# Fitting an antibody Fv to RfaH

A surface that mixes charged side chains, exposed backbone and hydrophobic patches poses a chemical problem: a binder must cover the greasy parts without stranding polar groups away from water. Here that surface belonged to the transcriptional activator RfaH from Paracoccaceae. All structures were predicted, and every verdict on binding came from scoring those models, not from measurement.

Target sequence: MTRGSVEEPDELDPRWYVVRSKPHKESFAGANLENQGFQVFLPKLLKTVRHARRTREVRAALFPRYLFVRLDLASGPWRAVMGTYGVSQLVTDGSLPIAAPRGLVESLIAAADPAGVVDLTRELRPGQAVELLSGPLAGQVGRLVALDGAGRARVLLELLGAEREISLPSSELAPTGGRA

Starting Fv: VH: DVQLQESGPSLVKPSQTLSLTCSVTGDSVDRTRWSWIRKFPGNRLEYMGYVYFNGRVYYNPSLKSRISITRDTSKNQYYLDLNSVTTEDTATYYCANISKNYWGQGTLVTVSA VL: DIVLTQSPATLSVTPGNSVSLSCRASQSVEEILHWYQQKSHESPRLLIKFADQSVSGIPSRFSGSGSGTDFTLSINSVETEDFGMYFCQQDFDDLYTFGGGTKLEIK

Structure prediction before any mutation:
Amino acid sequence: MTRGSVEEPDELDPRWYVVRSKPHKESFAGANLENQGFQVFLPKLLKTVRHARRTREVRAALFPRYLFVRLDLASGPWRAVMGTYGVSQLVTDGSLPIAAPRGLVESLIAAADPAGVVDLTRELRPGQAVELLSGPLAGQVGRLVALDGAGRARVLLELLGAEREISLPSSELAPTGGRA
Amino acid sequence: DVQLQESGPSLVKPSQTLSLTCSVTGDSVDRTRWSWIRKFPGNRLEYMGYVYFNGRVYYNPSLKSRISITRDTSKNQYYLDLNSVTTEDTATYYCANISKNYWGQGTLVTVSA
Amino acid sequence: DIVLTQSPATLSVTPGNSVSLSCRASQSVEEILHWYQQKSHESPRLLIKFADQSVSGIPSRFSGSGSGTDFTLSINSVETEDFGMYFCQQDFDDLYTFGGGTKLEIK
């Protein structure tokens, strides 16, 4: 059993933390955080949209309303994150920011193209327990809430000490008992 | 105080590679986006690309096959390589950190036979 | 590719008068649009960030407005040091581009 506990890793390196943006303001929040000197990562996916009888691809947030910021809680002015335009809150346990699981954001960065876009595809059924097969969340288990007509799935997953509904490409999921 | 200084040749022959260095003092090249921008003789600006943490890069699609931006954190420098230049690449080249509003002085590079 | 179109290409003005410069994006960039001034032989100077946010050290006669696709830089009571090139720039979704510029010149 490794020290996978979230309590007190004795590491000096900065860690990644989770920012909740205002609705539809993920890019705006990210840009304002970078303007203040923070390192930011906003993972994206390609999404096909139809508007006014036109079809095009747009880049949308992989986790709607969420992006990541790299913070050194010991020395940096991390409370400035909460006052940044476009930011609703920095995810905390009541008083201190909760770090993303070690390796999670790094895996997302490694899986993303230079523009931050991650691409995966699979098929699933609503209501079933599902395991993430690939990508940075591989091995996590959640409950499939819904599929949409654009190849995305909403999955209820315990993440960062709380239950979160996450929107992912359905290709990243398999029914429980799927091959890992 | 943060300073950015471009260095490299002022004259490059067509078909060769234009190579520039940006030396940064007062801040680290490993934390935020570090960019190259150029100004053409007609005063048009073109954003060329950046390097970010973990070696992430963005290149202007019009330059994608010819451009490379890299860095050396031990020297606190980052670099532009532009391959297969033509006279249309004659411009003043700037290194910059757009987010923090840091700009170098600019260096004129002329591409001529 | 997001294209930024600036108009007019050239604007002649008598010092003391006010002007407005336009920037139009080919698709929404939200509020993630910035304005720069560049004088001859100088590096670009940031005037307005995020469409309408002030920048430390920039005179209050410079102001910005707009969101989505249509943006305006306003200069109230132009001074002689304001003549030069003006550029809009966006960095929405890591697709950075500059507009073609507007030349502000004395008339």
């Amino acid at each position: 059993m490794t020290r996978g506990s979230v309590e007190e890793p004795d590491e000096l390196d900065p860690r990644w933390y989770v920012v909740r943006s205002k609705p539809h303001k993920e890019s705006f929040a990210g840009a304002n955080l970078e303007n203040q000197g923070f390192q930011v990562f906003l993972p994206k996916l390609l999404k096909t949209v139809r508007h006014a009888r036109r079809t095009r691809e747009v880049r949308a947030a992989l986790f709607p309303r969420y992006l990541f910021v790299r913070l050194d809680l010991a020395s940096g002015p991390w409370r400035a994150v909460m006052g940044t335009y476009g930011v609703s809150q920095l995810v905390t346990d009541g008083s201190l920011p909760i770090a993303a699981p070690r390796g999670l954001v790094e895996s997302l960065i490694a899986a993303a193209d230079p523009a931050g876009v991650v691409d995966l595809t699979r098929e699933l059924r609503p209501g079933q327990a599902v395991e993430l097969l690939s990508g940075p969340l591989a091995g996590q288990v959640g409950r499939l809430v819904a599929l949409d007509g654009a190849g995305r799935a909403r999955v209820l997953l315990e993440l960062l000490g709380a239950e979160r509904e996450i929107s992912l490409p359905s290709s990243e999921l398999a029914p429980t008992g799927g091959r890992a | 105080d943060v300073q950015l200084q471009e260095s490299g040749p002022s004259l490059v022959k067509p078909s060769q590679t234009l190579s520039l260095t940006c030396s940064v003092t007062g801040d680290s090249v490993d934390r935020t986006r570090w960019s190259w921008i150029r100004k053409f003789p007609g005063n048009r600006l073109e954003y060329m690309g950046y390097v970010y943490f973990n070696g992430r890069v963005y290149y202007n699609p019009s330059l994608k096959s010819r451009i490379s931006i890299t860095r050396d954190t031990s020297k606190n420098q980052y670099y532009l390589d532009l391959n297969s230049v033509t006279t249309e690449d004659t411009a003043t080249y700037y290194c910059a950190n757009i987010s923090k509003n840091y700009w170098g002085q600019g260096t004129l590079v002329t591409v001529s036979a | 590719d997001i294209v930024l179109t600036q108009s007019p290409a050239t604007l002649s003005v008598t010092p003391g008068n006010s002007v407005s410069l336009s920037c139009r994006a080919s698709q929404s960039v939200e509020e993630i649009l910035h304005w720069y001034q560049q004088k001859s032989h100088e590096s670009p100077r940031l005037l307005i960030k995020f469409a309408d946010q002030s920048v430390s050290g920039i005179p209050s006669r410079f102001s910005g407005s707009g969101s989505g696709t249509d943006f305006t830089l306003s200069i109230n009571s132009v001074e002689t040091e304001d003549f030069g090139m003006y550029f809009c720039q966006q960095d929405f979704d890591d697709l950075y581009t500059f507009g073609g510029g507007t030349k502000l010149e004395i008339k």

Numbering runs sequentially along each chain. Binder residues are marked VH or VL, and unmarked residues are the target's. Each step changed the baseline, the best design up to that point.

## Step 1: VH R33E/V57S

VH R33 formed a salt bridge with E34, while VH V57 grazed P114. The variant came out far behind in the prediction, with no reliable pose. Placing an acid opposite E34 probably turned attraction into repulsion, although neither change was tested alone.

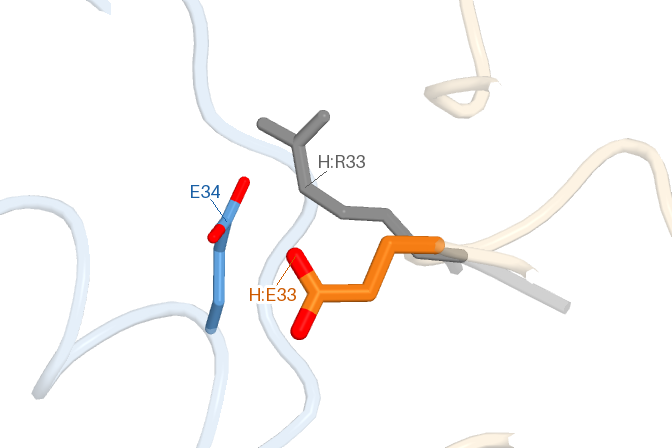
VH R33E beside E34, with the old side chain gray, the new one orange and the target's residues blue. The close-ups each come from a single predicted structure, whose polar contacts are dashed; the text goes by what most predictions agree on, which may be fewer bonds.

## Step 2: VH S99Y and VL F50Y/Q53L

VH S99 lay against E34 and hydrogen-bonded to N35 through its backbone. VL F50 covered F28, A31, N32 and N35, and VL Q53 touched Y85. Together the changes were predicted to be severely damaging, and the complex could not be modelled confidently. Either tyrosine may have crowded the target helix.

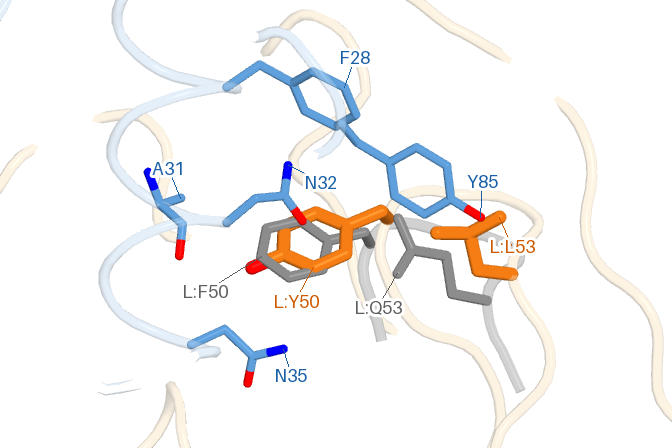
VL F50Y/Q53L with F28, A31, N32, N35 and Y85.

## Step 3: VH K100T and VL D94S

VH K100 rested on G37, and VL D94 made a salt bridge with K44. This pair was superior by the score and became the baseline. Both new residues made only glancing contacts, but VH R31 gained a hydrogen bond to the G37 backbone. That may have helped offset the lost salt bridge and a lost bond from VH Y52 to E34.

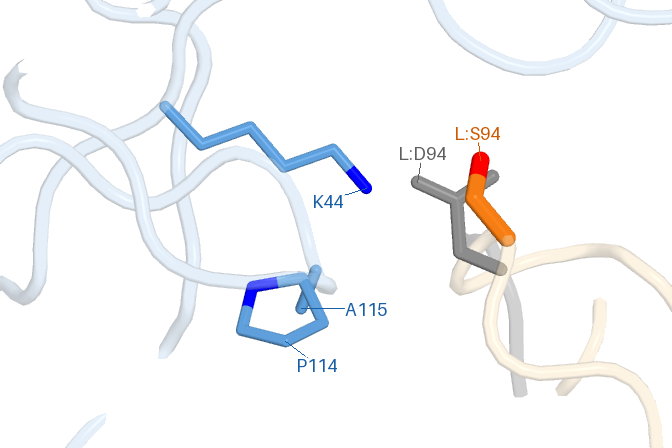
VL D94S with K44, P114 and A115.

## Step 4: VH F53L/R56K

In CDR-H2, VH F53 now packed against W16, Q39 and I109, while VH R56 only brushed I109, A110 and A112. The variant came out ahead in the prediction, and both changes were kept. VH L53 retained just I109, but VH K56 hydrogen-bonded to the backbone of A110 and A112 and lay against P114. VH R31, R33 and Y50 also gained contacts. The lysine plausibly suited the carbonyl oxygens exposed where that target helix ends.

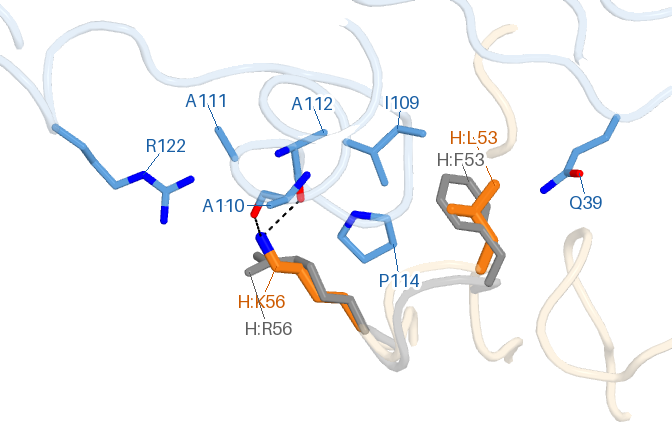
VH F53L/R56K near Q39, I109, A110, A112 and P114, with the old binder laid onto the new pose.

## Step 5: VH R31S/Y58L

VH R31 hydrogen-bonded to the G37 backbone and held Q39 through packing and its own backbone. VH Y58 sat on P114. The result was inferior by the score. Leucine still covered P114, whereas serine scarcely reached Q39, and VH R33 lost its bond to the P114 backbone. Losing the arginine's reach seemed the likelier cost.

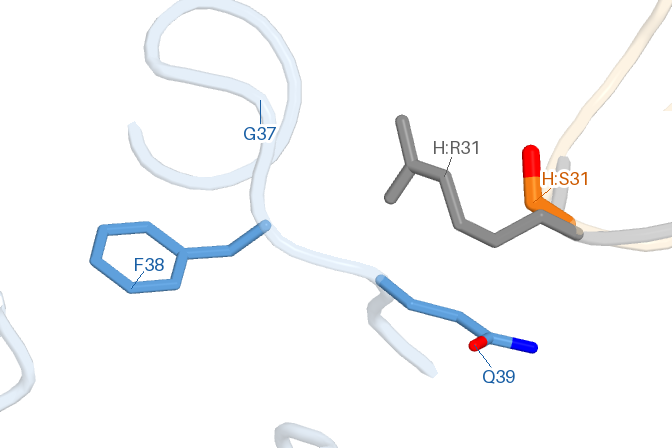
VH R31S with G37, F38 and Q39.

## Step 6: VH R31S/N54A/N101F

VH R31 was again taken from G37 and Q39. VH N54 had hydrogen-bonded to the backbone of I109 and A112, and VH N101 had no steady partner. The combination was predicted to be damaging. Phenylalanine found N35, but serine and alanine gave up their predecessors' hydrogen bonds, and several contacts with P114 vanished. This added suspicion to VH R31S without isolating it.

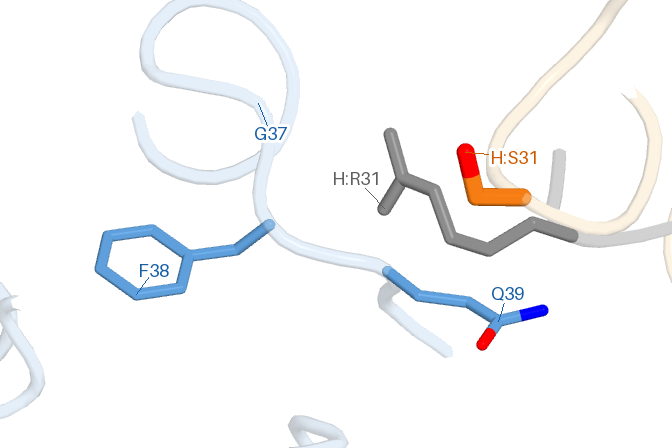
VH R31S shown against G37, F38 and Q39.

## Step 7: VH Y58E/S99E and VL E30S

VH Y58 packed on P114, VH S99 adjoined E34 and N35, and VL E30 skimmed H24, S27 and F28. The prediction put this variant far behind and offered no trustworthy pose. A glutamate beside E34 may have been repelled, and another would have been a poor cover for proline.

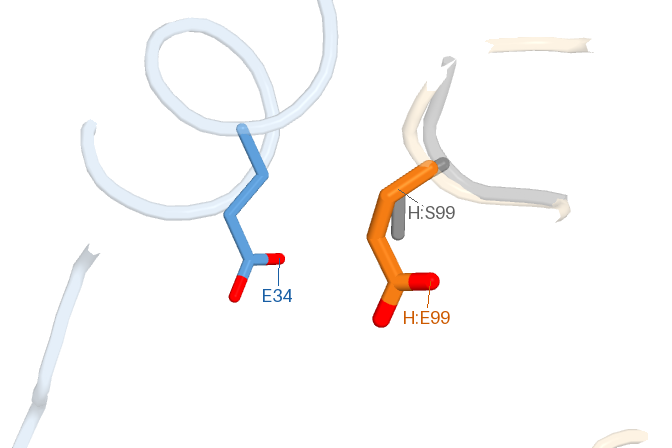
VH S99E near E34, with the variant laid onto the earlier design's pose.

## Step 8: VH N54A/V57A and VL I32L

VH N54 bonded to the backbone of I109 and A112, VH V57 grazed P114, and VL I32 packed against S27, F28 and A31. These changes were predicted to be advantageous, and all were carried forward. VL L32 kept the same partners, and the alanines made little contact. However, VH Y52 now packed on Q39 and bonded to the V40 backbone, while VH L53 reached W16. Smaller neighbours may have let CDR-H2 settle differently. The asparagine's hydrogen bonds were evidently dispensable in this setting.

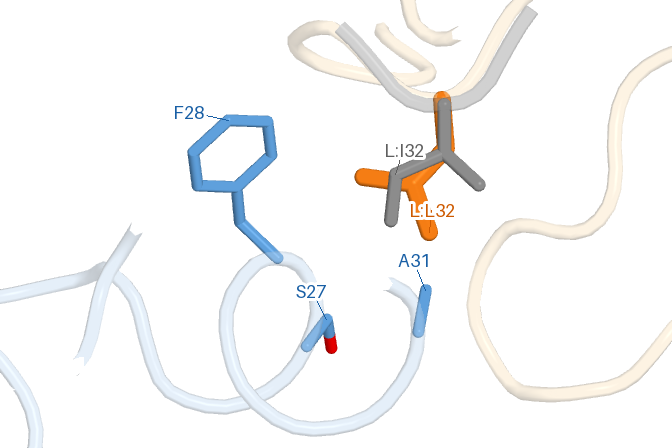
VL I32L with S27, F28 and A31.

## Step 9: VH Y52W and VL L95I

VH Y52 engaged Q39 and the V40 backbone, while VL L95 lightly touched R59 and A115. The variant came out behind in the prediction. Tryptophan packed on F41 and P114 instead, VH L53 lost F41, and the isoleucine remained peripheral. The larger ring probably could not make up for the tyrosine's hydrogen bond.

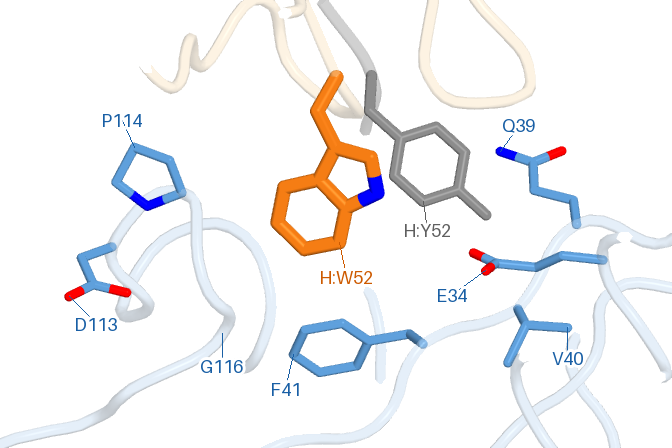
VH Y52W among E34, Q39, V40, F41 and P114.

## Step 10: VH S99Q and VL S94A/L95S

VH S99 contacted E34 and N35, whereas VL S94 and L95 barely met the target around A115. The changes were predicted to be tolerated, with little difference either way, so the baseline stood. Glutamine preserved the serine's contacts, suggesting room for a longer neutral side chain. VL A94 packed on A115, while VL S95 had no steady contact and VL D93 lost its salt bridge with K44.

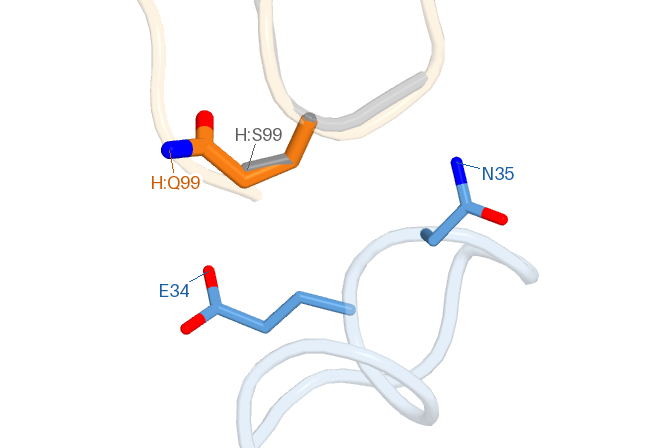
VH S99Q with E34 and N35.

## Step 11: VH R33L/S99D

Both original residues met E34, VH R33 through a salt bridge and VH S99 through packing. The variant was far inferior by the score and had no convincing pose. Removing E34's positive partner while adding a negative neighbour offered a likely explanation.

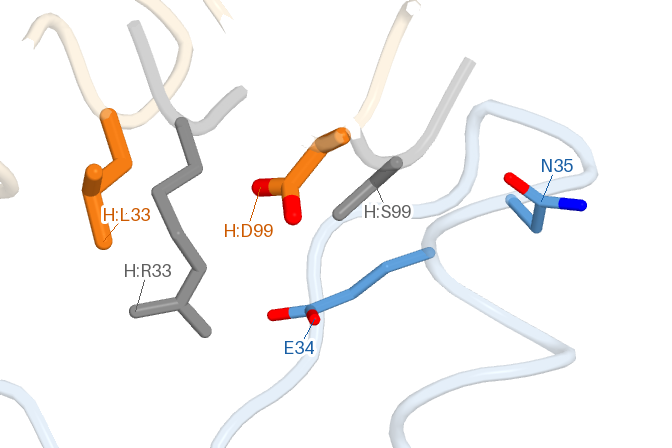
VH R33L/S99D with E34 and N35.

## Step 12: VH S99E and VL F50W

VH S99 and VL F50 shared N35, with the phenylalanine also covering F28, A31 and N32. Replacing them was predicted to be highly damaging, and no dependable pose emerged. Repulsion from E34, an oversized ring against the helix, or both could have been responsible.

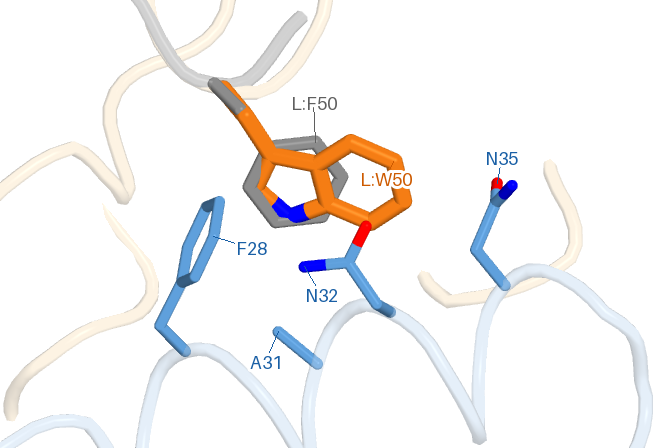
VL F50W with F28, A31, N32 and N35.

## Step 13: VH L53I/S99K

VH L53 by now packed against W16, Q39, F41 and I109, and VH S99 still adjoined E34 and N35. This pair came out behind in the prediction. Yet isoleucine kept the same partners and lysine added a salt bridge with E34. VL D93 switched its salt bridge from K44 to R59, and VH Y50 lost a bond to the P114 backbone. The contacts gave no clear explanation.

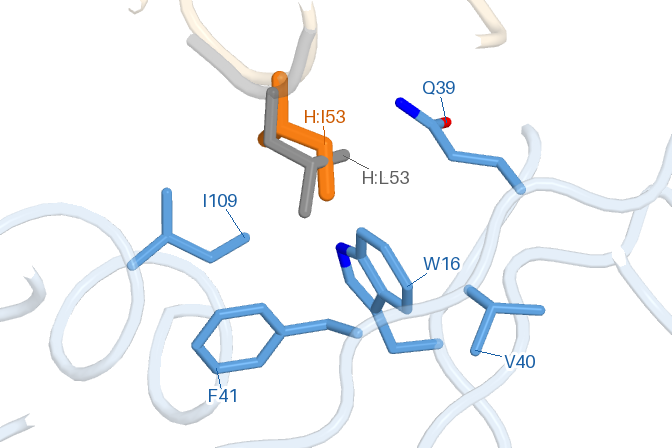
VH L53I with W16, Q39, V40, F41 and I109.

## Step 14: VL D93S/L95I

In CDR-L3, VL D93 paired with K44 and lay against R59, which VL L95 grazed. The variant was inferior by the score. Neither replacement made steady contact. An acid may have suited this basic patch, though step 10 lost the K44 bridge without a net penalty, and VL L95I could also have contributed.

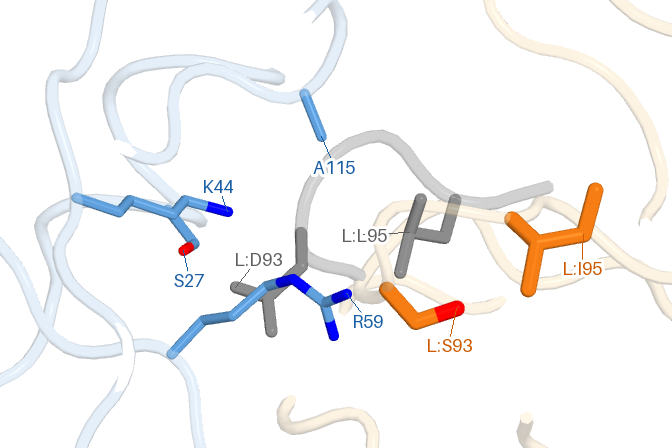
VL D93S/L95I with S27, K44, R59 and A115.

## Step 15: VH L53A and VL S94N

VH L53 covered W16, Q39, F41 and I109, while VL S94 just brushed A115. The changes were predicted to be strongly damaging. Alanine reached only I109, VH Y52 slipped off Q39, and asparagine remained marginal. A methyl group was probably too small for this largely hydrophobic patch.

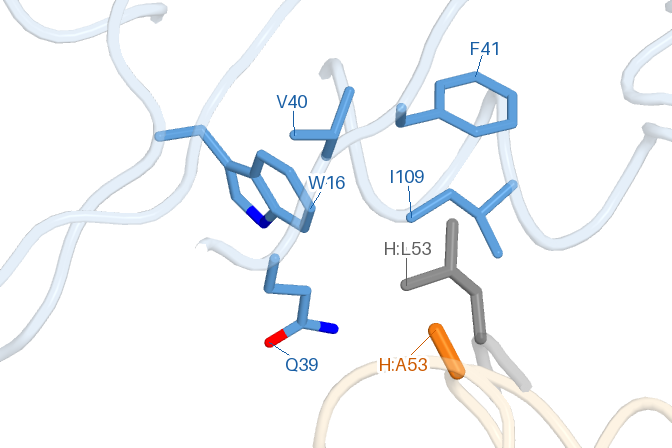
VH L53A with W16, Q39, V40, F41 and I109.

## The final design

The best design came from step 8 and carried VH F53L/N54A/R56K/V57A/K100T and VL I32L/D94S. It was far superior to the start by the score, with a confidently predicted interface.

Final Fv: VH: DVQLQESGPSLVKPSQTLSLTCSVTGDSVDRTRWSWIRKFPGNRLEYMGYVYLAGKAYYNPSLKSRISITRDTSKNQYYLDLNSVTTEDTATYYCANISTNYWGQGTLVTVSA VL: DIVLTQSPATLSVTPGNSVSLSCRASQSVEELLHWYQQKSHESPRLLIKFADQSVSGIPSRFSGSGSGTDFTLSINSVETEDFGMYFCQQDFDSLYTFGGGTKLEIK

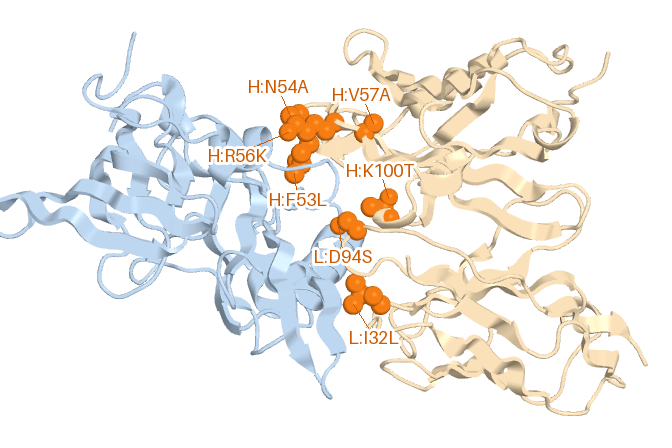
The final complex, with the target pale blue, the binder pale orange and the side chains that differ from the start as orange spheres.

## What this target wants

Because changes came in groups, preferences at single positions remain inferences. The predictions favored arginine at VH 33 opposite E34, with a neutral serine or glutamine at VH 99. They also favored hydrogen bonds to exposed target backbone: VH R31 to G37, VH Y52 to V40, and VH K56 to I109, A110 and A112.

For packing, the models preferred leucine at VH 53 over W16, F41 and I109, with VL L32 and F50 against the helix bearing F28 and A31. Acids at VL 31 and VL 93 faced K25 and K44, while small residues sufficed at VH 54, VH 57 and VL 94.

The predictions argued against acids near E34, larger rings at VL 50 or VH 52, and very short side chains at VH 31 or VH 53. An extra salt bridge was no guarantee of better predicted binding.